User: The target is the abortive phage resistance protein AbiGi, an antitoxin from Flavobacteriales, possibly just one domain of it.

Target sequence: MKEINQIIHLTESLEVVKSILRHGFFTSYTKESFHGNNILIPMISFANILFRDIGKDQVVDYGKYGIVFERDSIVEKFDLNPVFYVKNHSELETTFKNNFENSIVPQILDFIKDFQSDTGGKNFLDHIKITPLRDEIRALVDSVDNHMNDAFIDSIKKIFERYYSNSLKQVLLLKPYRVQNKNGERRVAYNEREWRKSFFELAYISELNPNGKPNPAYSRWVNTPKPHFTDRYVLDFDFNDIQCIYVDTPNEIQELQHFIADNFKNKSIEINTLEAFKKRENTERPDVGESDHYPSSQE

Starting minibinder: MRERERERRELRRGKERLKRFLRRLRRRYGGNDDAFDVVEDQVDAFDEDEDVEDFFYLLMIVMNFVFNFLKGNED

This is the structural model for those sequences.
Amino acid sequence: MKEINQIIHLTESLEVVKSILRHGFFTSYTKESFHGNNILIPMISFANILFRDIGKDQVVDYGKYGIVFERDSIVEKFDLNPVFYVKNHSELETTFKNNFENSIVPQILDFIKDFQSDTGGKNFLDHIKITPLRDEIRALVDSVDNHMNDAFIDSIKKIFERYYSNSLKQVLLLKPYRVQNKNGERRVAYNEREWRKSFFELAYISELNPNGKPNPAYSRWVNTPKPHFTDRYVLDFDFNDIQCIYVDTPNEIQELQHFIADNFKNKSIEINTLEAFKKRENTERPDVGESDHYPSSQE
Amino acid sequence: MRERERERRELRRGKERLKRFLRRLRRRYGGNDDAFDVVEDQVDAFDEDEDVEDFFYLLMIVMNFVFNFLKGNED
């Protein structure tokens, strides 16, 4: 079996590579498109690809630098999940949107409307068709008195674990088969074989609310972007987990080697340019047939 | 007109409830956790010129944050 056992974090600068080596992977907002809506998802992403698969589209969107790991080890260490790719404008894409936005989310939103009411949520509860959900939401309403006790915590866990959180987790792992790069050019996202880690306590930010109206939090973020997340939203790894690092230019090889020597005792990593790793890969894996399956020219 | 003013008062009250709730939760469990900064910023961005449905979407986001944060701190 010819599996791709390497996984790569692509990034735009040598300074980000140095930061990752010093501090680990920071979670940050990434914009993802889903069925006519943009969503900012706090995540850390990796691509399970060969060096030859890193072409113009990947460089445009992700940069000229990469930190390479052995896939299975880092997948286990970080609890990474592969992205579910959905065909653009398909029945399946519509189904995921309809399930989240048109069945589960509206039922939760109707409960929340009643929660704000001074009447205690009577009308909303009558419309909930899932009886166990209705009873748990009523218990939450009864326990919201601004006291942070164990009963309140248990009520929240029951309601959101069973009905809402699982649906959201599914949506946060979806990506269209084709997306646009930063220049508006279409690319096949499926070819990147993306794996993700998200922290579900970090709130996502959607461009549009479920009713289709603009979300002011998204507009605020666009005007004043949040930095990366720190503390427990950092994925730490051992220096020895790294297989190699690629950089843009030969001069950067020595710069990064010097940085490592200055900051990490008795540690070394193979560093080269992306082109050098591509040449070695072509020599070592000439029989993969990737060029035979993906025409390099239409001429 | 008078109905819209009542709605605005209710939205303002709801926003203040969420801010107090998040502040209490932060004090008990989170301190300087970045997750609180993110969700609090979304509450602060809410404008009472929005409608009740937009507020309930915000509340859904807040409650989802609370669930995942408390589950992560169950230890």

Model: Every structure and effect on binding here comes from a prediction model, so each is presumably a reasonable guess, and none is a measurement.

User: The first step changes the binder by F56E/Y57Q. Is binding higher or lower?

Model: Neither; predicted binding is essentially the same. The starting binder has no reliable placement on the target. In the variant's third helix, E56 forms a salt bridge with target K113 and Q57 rests against target P210, but this brings no overall gain. The start remains the working design.

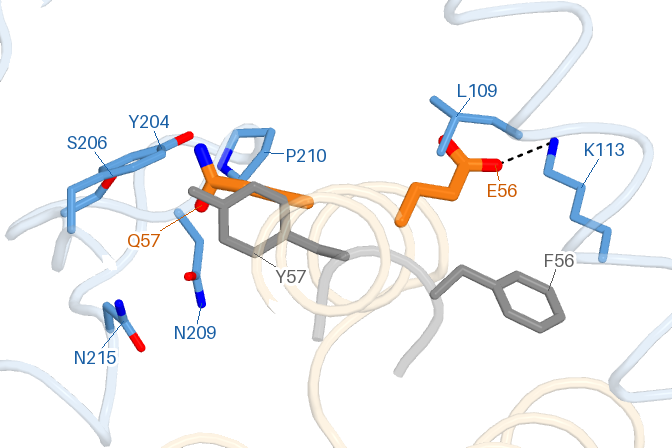
F56E/Y57Q near target K113 and P210, with old side chains in gray, new ones in orange and target residues in blue. Dashes in these pictures mark polar contacts in a single prediction; a bond that most other predictions lack is treated as absent in the text.

User: Is the target bound less tightly after A45G?

Model: No, about equally tightly in the prediction. G45, in the second helix, only grazes target P216, and glycine has no side chain to build on that contact. The change is dropped.

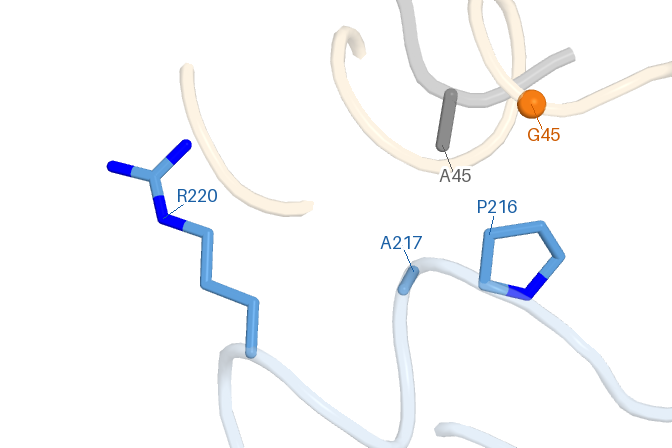
A45G beside target P216, A217 and R220.

User: Does Y29M outperform the working design?

Model: No, the model puts them on par. M29, in the first helix, finds no lasting partner on the target, and the start stays in place.

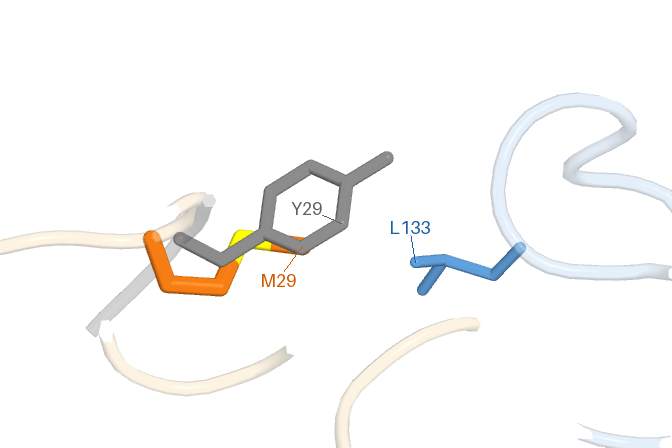
Y29M with target L133, the old binder superimposed on the new pose.

User: Does F56V/Y57H make a stronger binder or a weaker one?

Model: A stronger one, by prediction, and it becomes the working design. The binder now has a defined placement, with V56 brushing target V105 and H57 lying against target P210. A small nonpolar residue may suit the spot beside V105 better than phenylalanine or glutamate. However, glutamine also reached P210 without a gain, and neither change is tested alone, so the credit belongs to the pair.

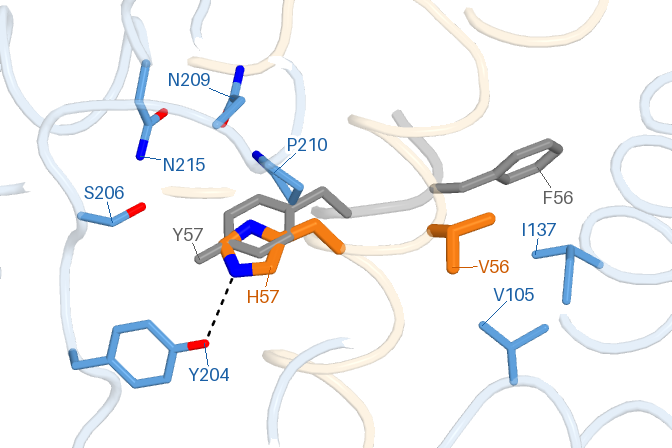
F56V/Y57H among target V105, I137, Y204 and P210.

User: Is binding higher or lower after A45S?

Model: Predicted binding is lower, so A45 stays. Its methyl group sits against target P216, A217 and R220, and with serine the binder loses its reliable placement. A hydroxyl may be unwelcome in this close fit, and serine also favors a helix less than alanine does. The neutral result for glycine came before there was a settled interface to lose.

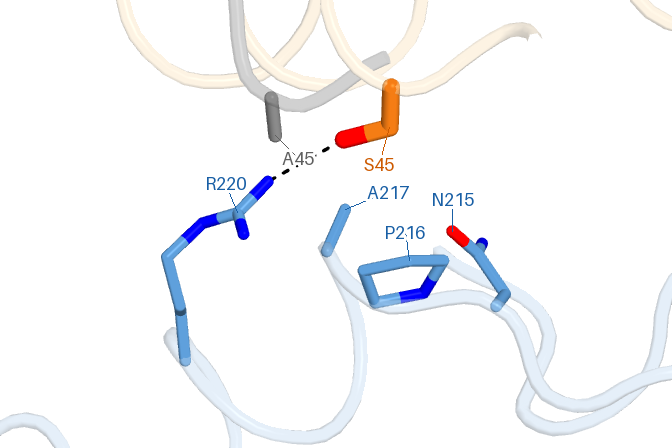
A45S facing target N215, P216, A217 and R220.

User: Does D41Q loosen the hold on the target?

Model: Yes, the model expects a looser hold and can no longer place the binder with confidence. D41, in the second helix, makes only light contact with target R220, but its negative charge complements the arginine. Losing that attraction plausibly explains the result. D41 is retained.

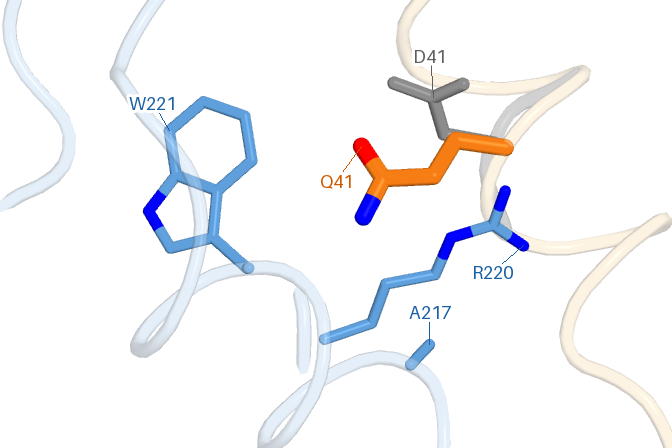
D41Q next to target A217, R220 and W221.

User: Does H57E/K71E beat the working design?

Model: No, it is predicted to underperform and is set aside. Binder H57 lay against target P210, while K71 sat near the like charge of target K169. Glutamate at 71 could in principle relieve that repulsion, yet the binding pose becomes uncertain. Losing the histidine ring against proline is a possible cause, though the two changes cannot be separated.

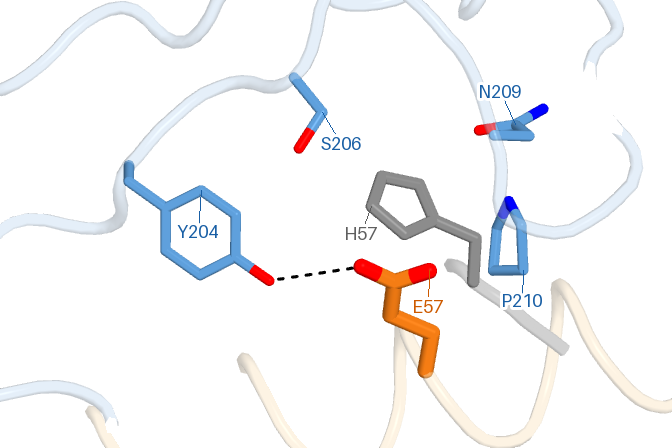
H57E near target Y204, S206, N209 and P210.

User: Is R13E/V38P a stronger or a weaker binder?

Model: A stronger one in the model, and both changes carry forward. Position 13 has no consistent target contact either way. In the second helix, V38 touched target A203 and F229, whereas P38 nestles against target Y29, W221 and F229. Proline is often tolerated near the start of a helix, and its ring suits aromatic surfaces.

Binder D37 now meets target W221 too, and D41 hydrogen bonds to it, although D34 approaches the like-charged target D231. Binder R28, Y29 and D44 lose their contacts with target M148, I153 and R220, respectively. The aromatic fit is a likely contributor, but P38 is not tested alone.

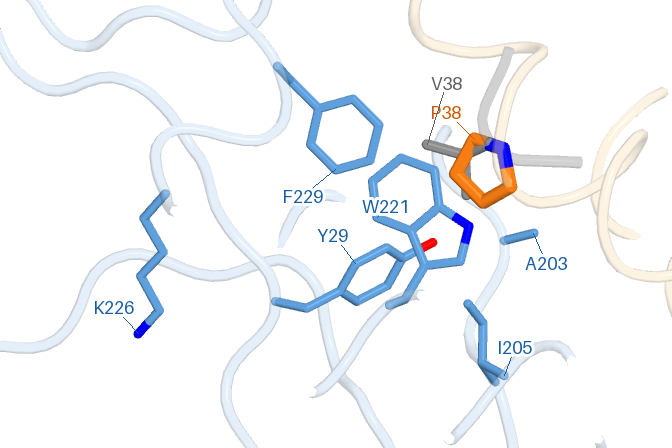
V38P among target Y29, W221 and F229.

User: Does binding rise or fall with A35S/L59Y?

Model: It is predicted to fall, so neither change is kept. A35 lightly touched target L202, F229 and Y233; S35 lies against Y233 alone. In the third helix, L59 met target L140, while the larger Y59 reaches target F111 and I112 instead. Binder D34 also loses its hydrogen bond to the backbone of target T230, though it escapes target D231. The lost bond or the redirected side chain could account for the decline.

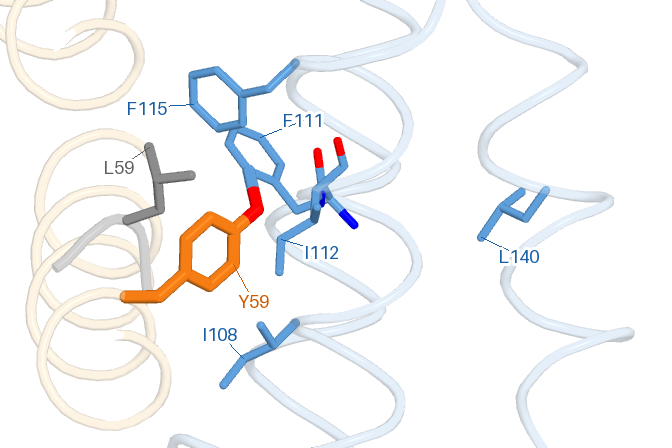
L59Y with target I108, F111, I112, F115 and L140.

User: Is the target held less tightly after F21K/V52L/M63L?

Model: No, more tightly according to the prediction, and this becomes the working design. In the first helix, F21 leaned on target V144. K21 lies along target V141 and D142 and forms a salt bridge with the latter, a sensible match because lysine offers both a nonpolar stem and a positive tip. Position 52 has no stable contact before or after, and L63 keeps methionine's contacts with target L140 and F160. The binder also shifts, so no single change can claim the gain.

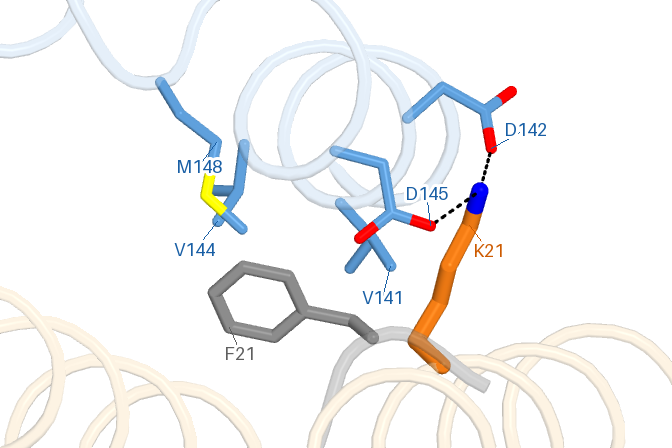
F21K beside target V141, D142, V144 and D145.

User: Does G72R outperform the working design?

Model: Yes, it is predicted to, and it is carried forward. G72, at the end of the third helix, had no regular partner. R72 rests on target Y233 and hydrogen bonds to the backbone of target R232. The added reach and the fit against an aromatic ring apparently outweigh bringing two arginines close together.

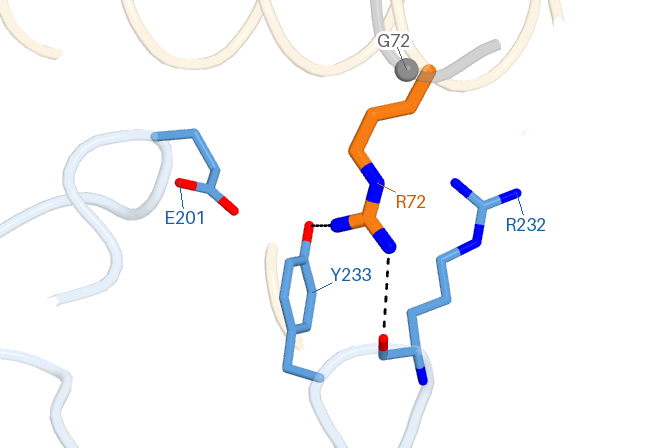
G72R near target E201, R232 and Y233.

User: Is the R17H variant stronger or weaker?

Model: Neither; it is expected to bind equivalently, and R17 stays. At this stage, neither residue engages the target consistently from the first helix. Binder R72 loses its hydrogen bond to target R232 at no evident cost, suggesting that this bond is dispensable.

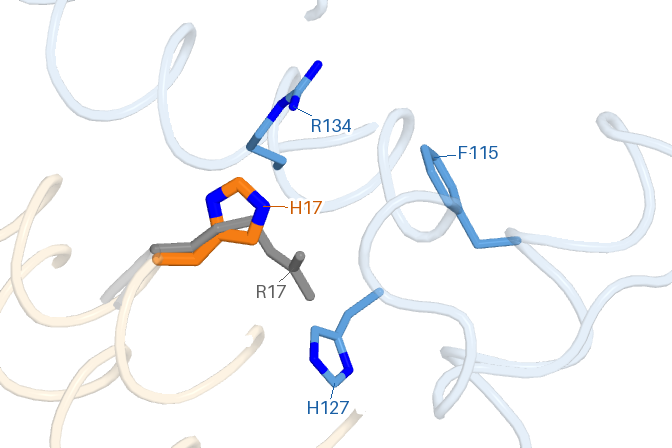
R17H with target F115, H127 and R134.

User: Is binding higher or lower after Q42I/L70T?

Model: Far lower in the prediction, and the pair is discarded. Q42, in the second helix, hydrogen bonded to the backbone of target Y204 and lay against target I205. Isoleucine cannot form that bond and only skims target A203, Y204, I205 and A217. Position 70 has no persistent contact in either form.

The binder shifts, and its D34, D37 and D41 lose contacts with target T230, W221 and R220, respectively, while L59 gains one with target I108. This suggests that Q42 anchors the second helix, though L70T could contribute by disturbing the binder's own fold.

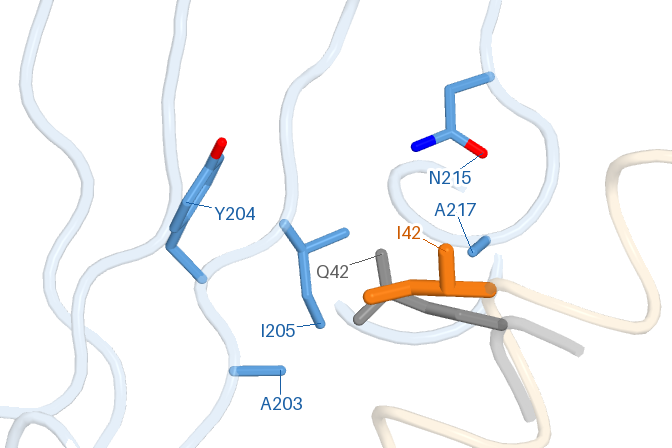
Q42I against target A203, Y204, I205 and A217.

User: Does R6K/F67W weaken the grip on the target?

Model: Yes, the modelled grip is weaker, so the working design stands. Position 6 stays clear of lasting contact. F67, in the third helix, sat on target L140 and F160. W67 instead meets target L133, I137, K157 and E161, hydrogen bonding to E161.

In the shifted pose, binder K21 reaches target A139 and L140, and R28 forms a salt bridge with target E136. But binder I61 leaves target A203, and R72 loses its bond to target R232. Tryptophan may be too bulky for phenylalanine's place, with the new contacts failing to repay the displacement.

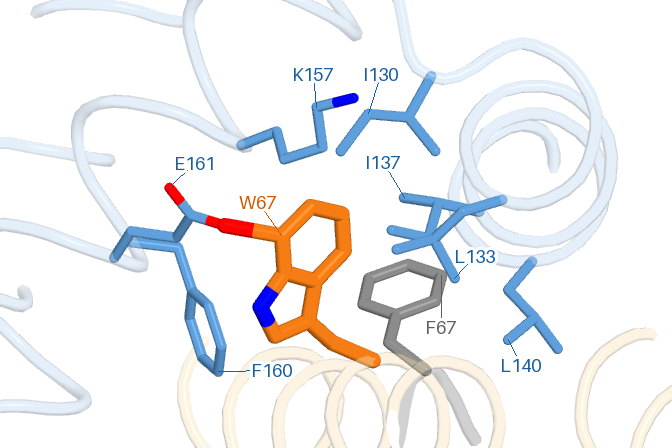
F67W among target L133, I137, K157, F160 and E161.

User: Does E53V beat the working design?

Model: No, it falls short in the prediction and is dropped. E53, early in the third helix, had no steady partner, and V53 merely brushes target V105 and P210. These contacts do not explain the loss, though valine's modest helix preference may matter.

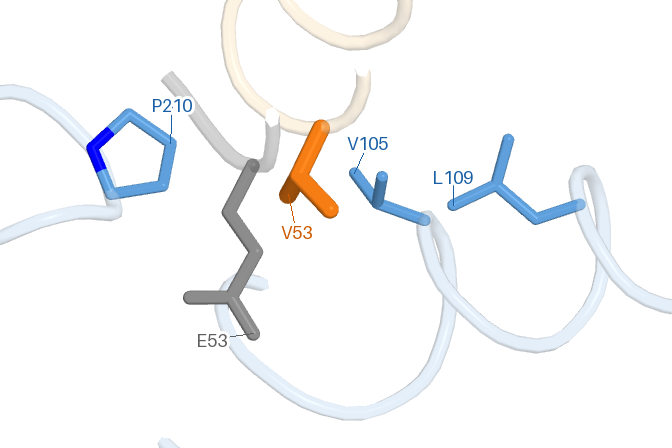
E53V near target V105, L109 and P210.

User: Does E53K give a stronger binder or a weaker one?

Model: A stronger one, as modelled, and it is kept. Where glutamate made no lasting contact, K53 hydrogen bonds to target N102 and lies against target P210. Since valine also removed the negative charge and fared worse, lysine's reach and donor tip are the likelier explanation. Binder R72 loses its backbone bond to target R232, again suggesting that it is not essential.

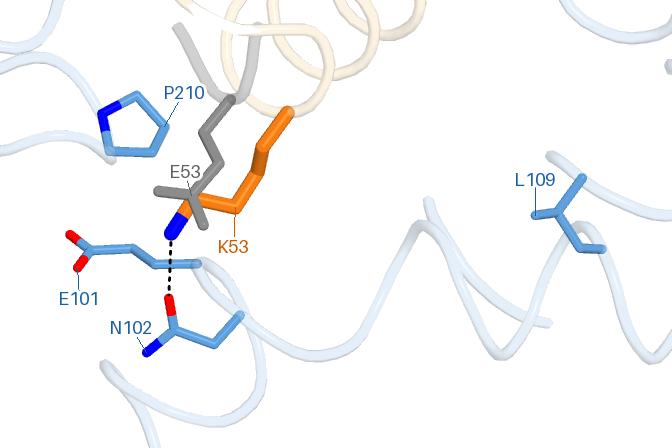
E53K with target E101, N102, L109 and P210.

User: Which design is best overall?

Model: This one, which combines F56V/Y57H, R13E/V38P, F21K/V52L/M63L, G72R and E53K. It is predicted to bind far better than the start, with a confidently modelled interface.

Final sequence: MRERERERRELREGKERLKRKLRRLRRRYGGNDDAFDPVEDQVDAFDEDEDLKDFVHLLMIVLNFVFNFLKRNED

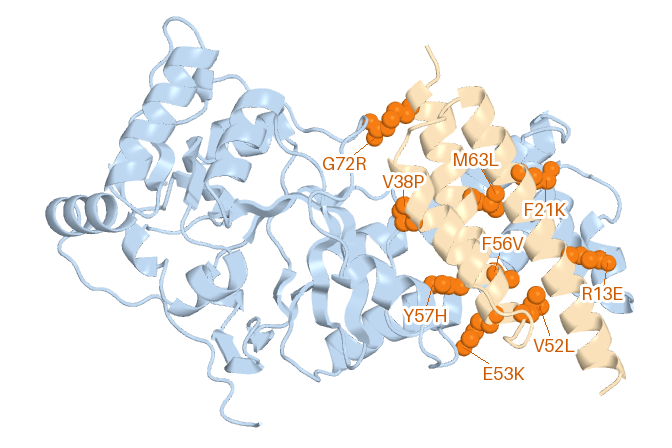
The final complex, with the target pale blue, the binder pale orange and side chains that differ from the start as orange spheres.

User: What does this target want from a binder?

Model: The predictions favor a nonpolar face on the third helix. Binder F55, V56, L59, M60, L63 and F67 cover target V105, I108, I137, L140, V141 and F160, though most are not tested individually. At one end, K53 offers a long hydrogen bond donor to target N102, and H57 sets a ring against target P210. At the other, R72 lies on target Y233 and, in the final model, pairs with target E201.

On the second helix, the predictions favor compact P38 against the target's aromatic cluster, acidic D41 by target R220 and W221, Q42 bonding to the backbone of target Y204, and small, nonpolar A45 against target P216. The first helix supplies complementary charges, with binder R17 finally pairing with target D142, and K21 and R24 with target D145.

The changes to avoid are serine at 45, glutamine at 41 and valine at 53. Judging only from paired changes, the predictions also disfavor isoleucine at 42, serine at 35, glutamate at 57, and bulkier aromatics at 59 and 67.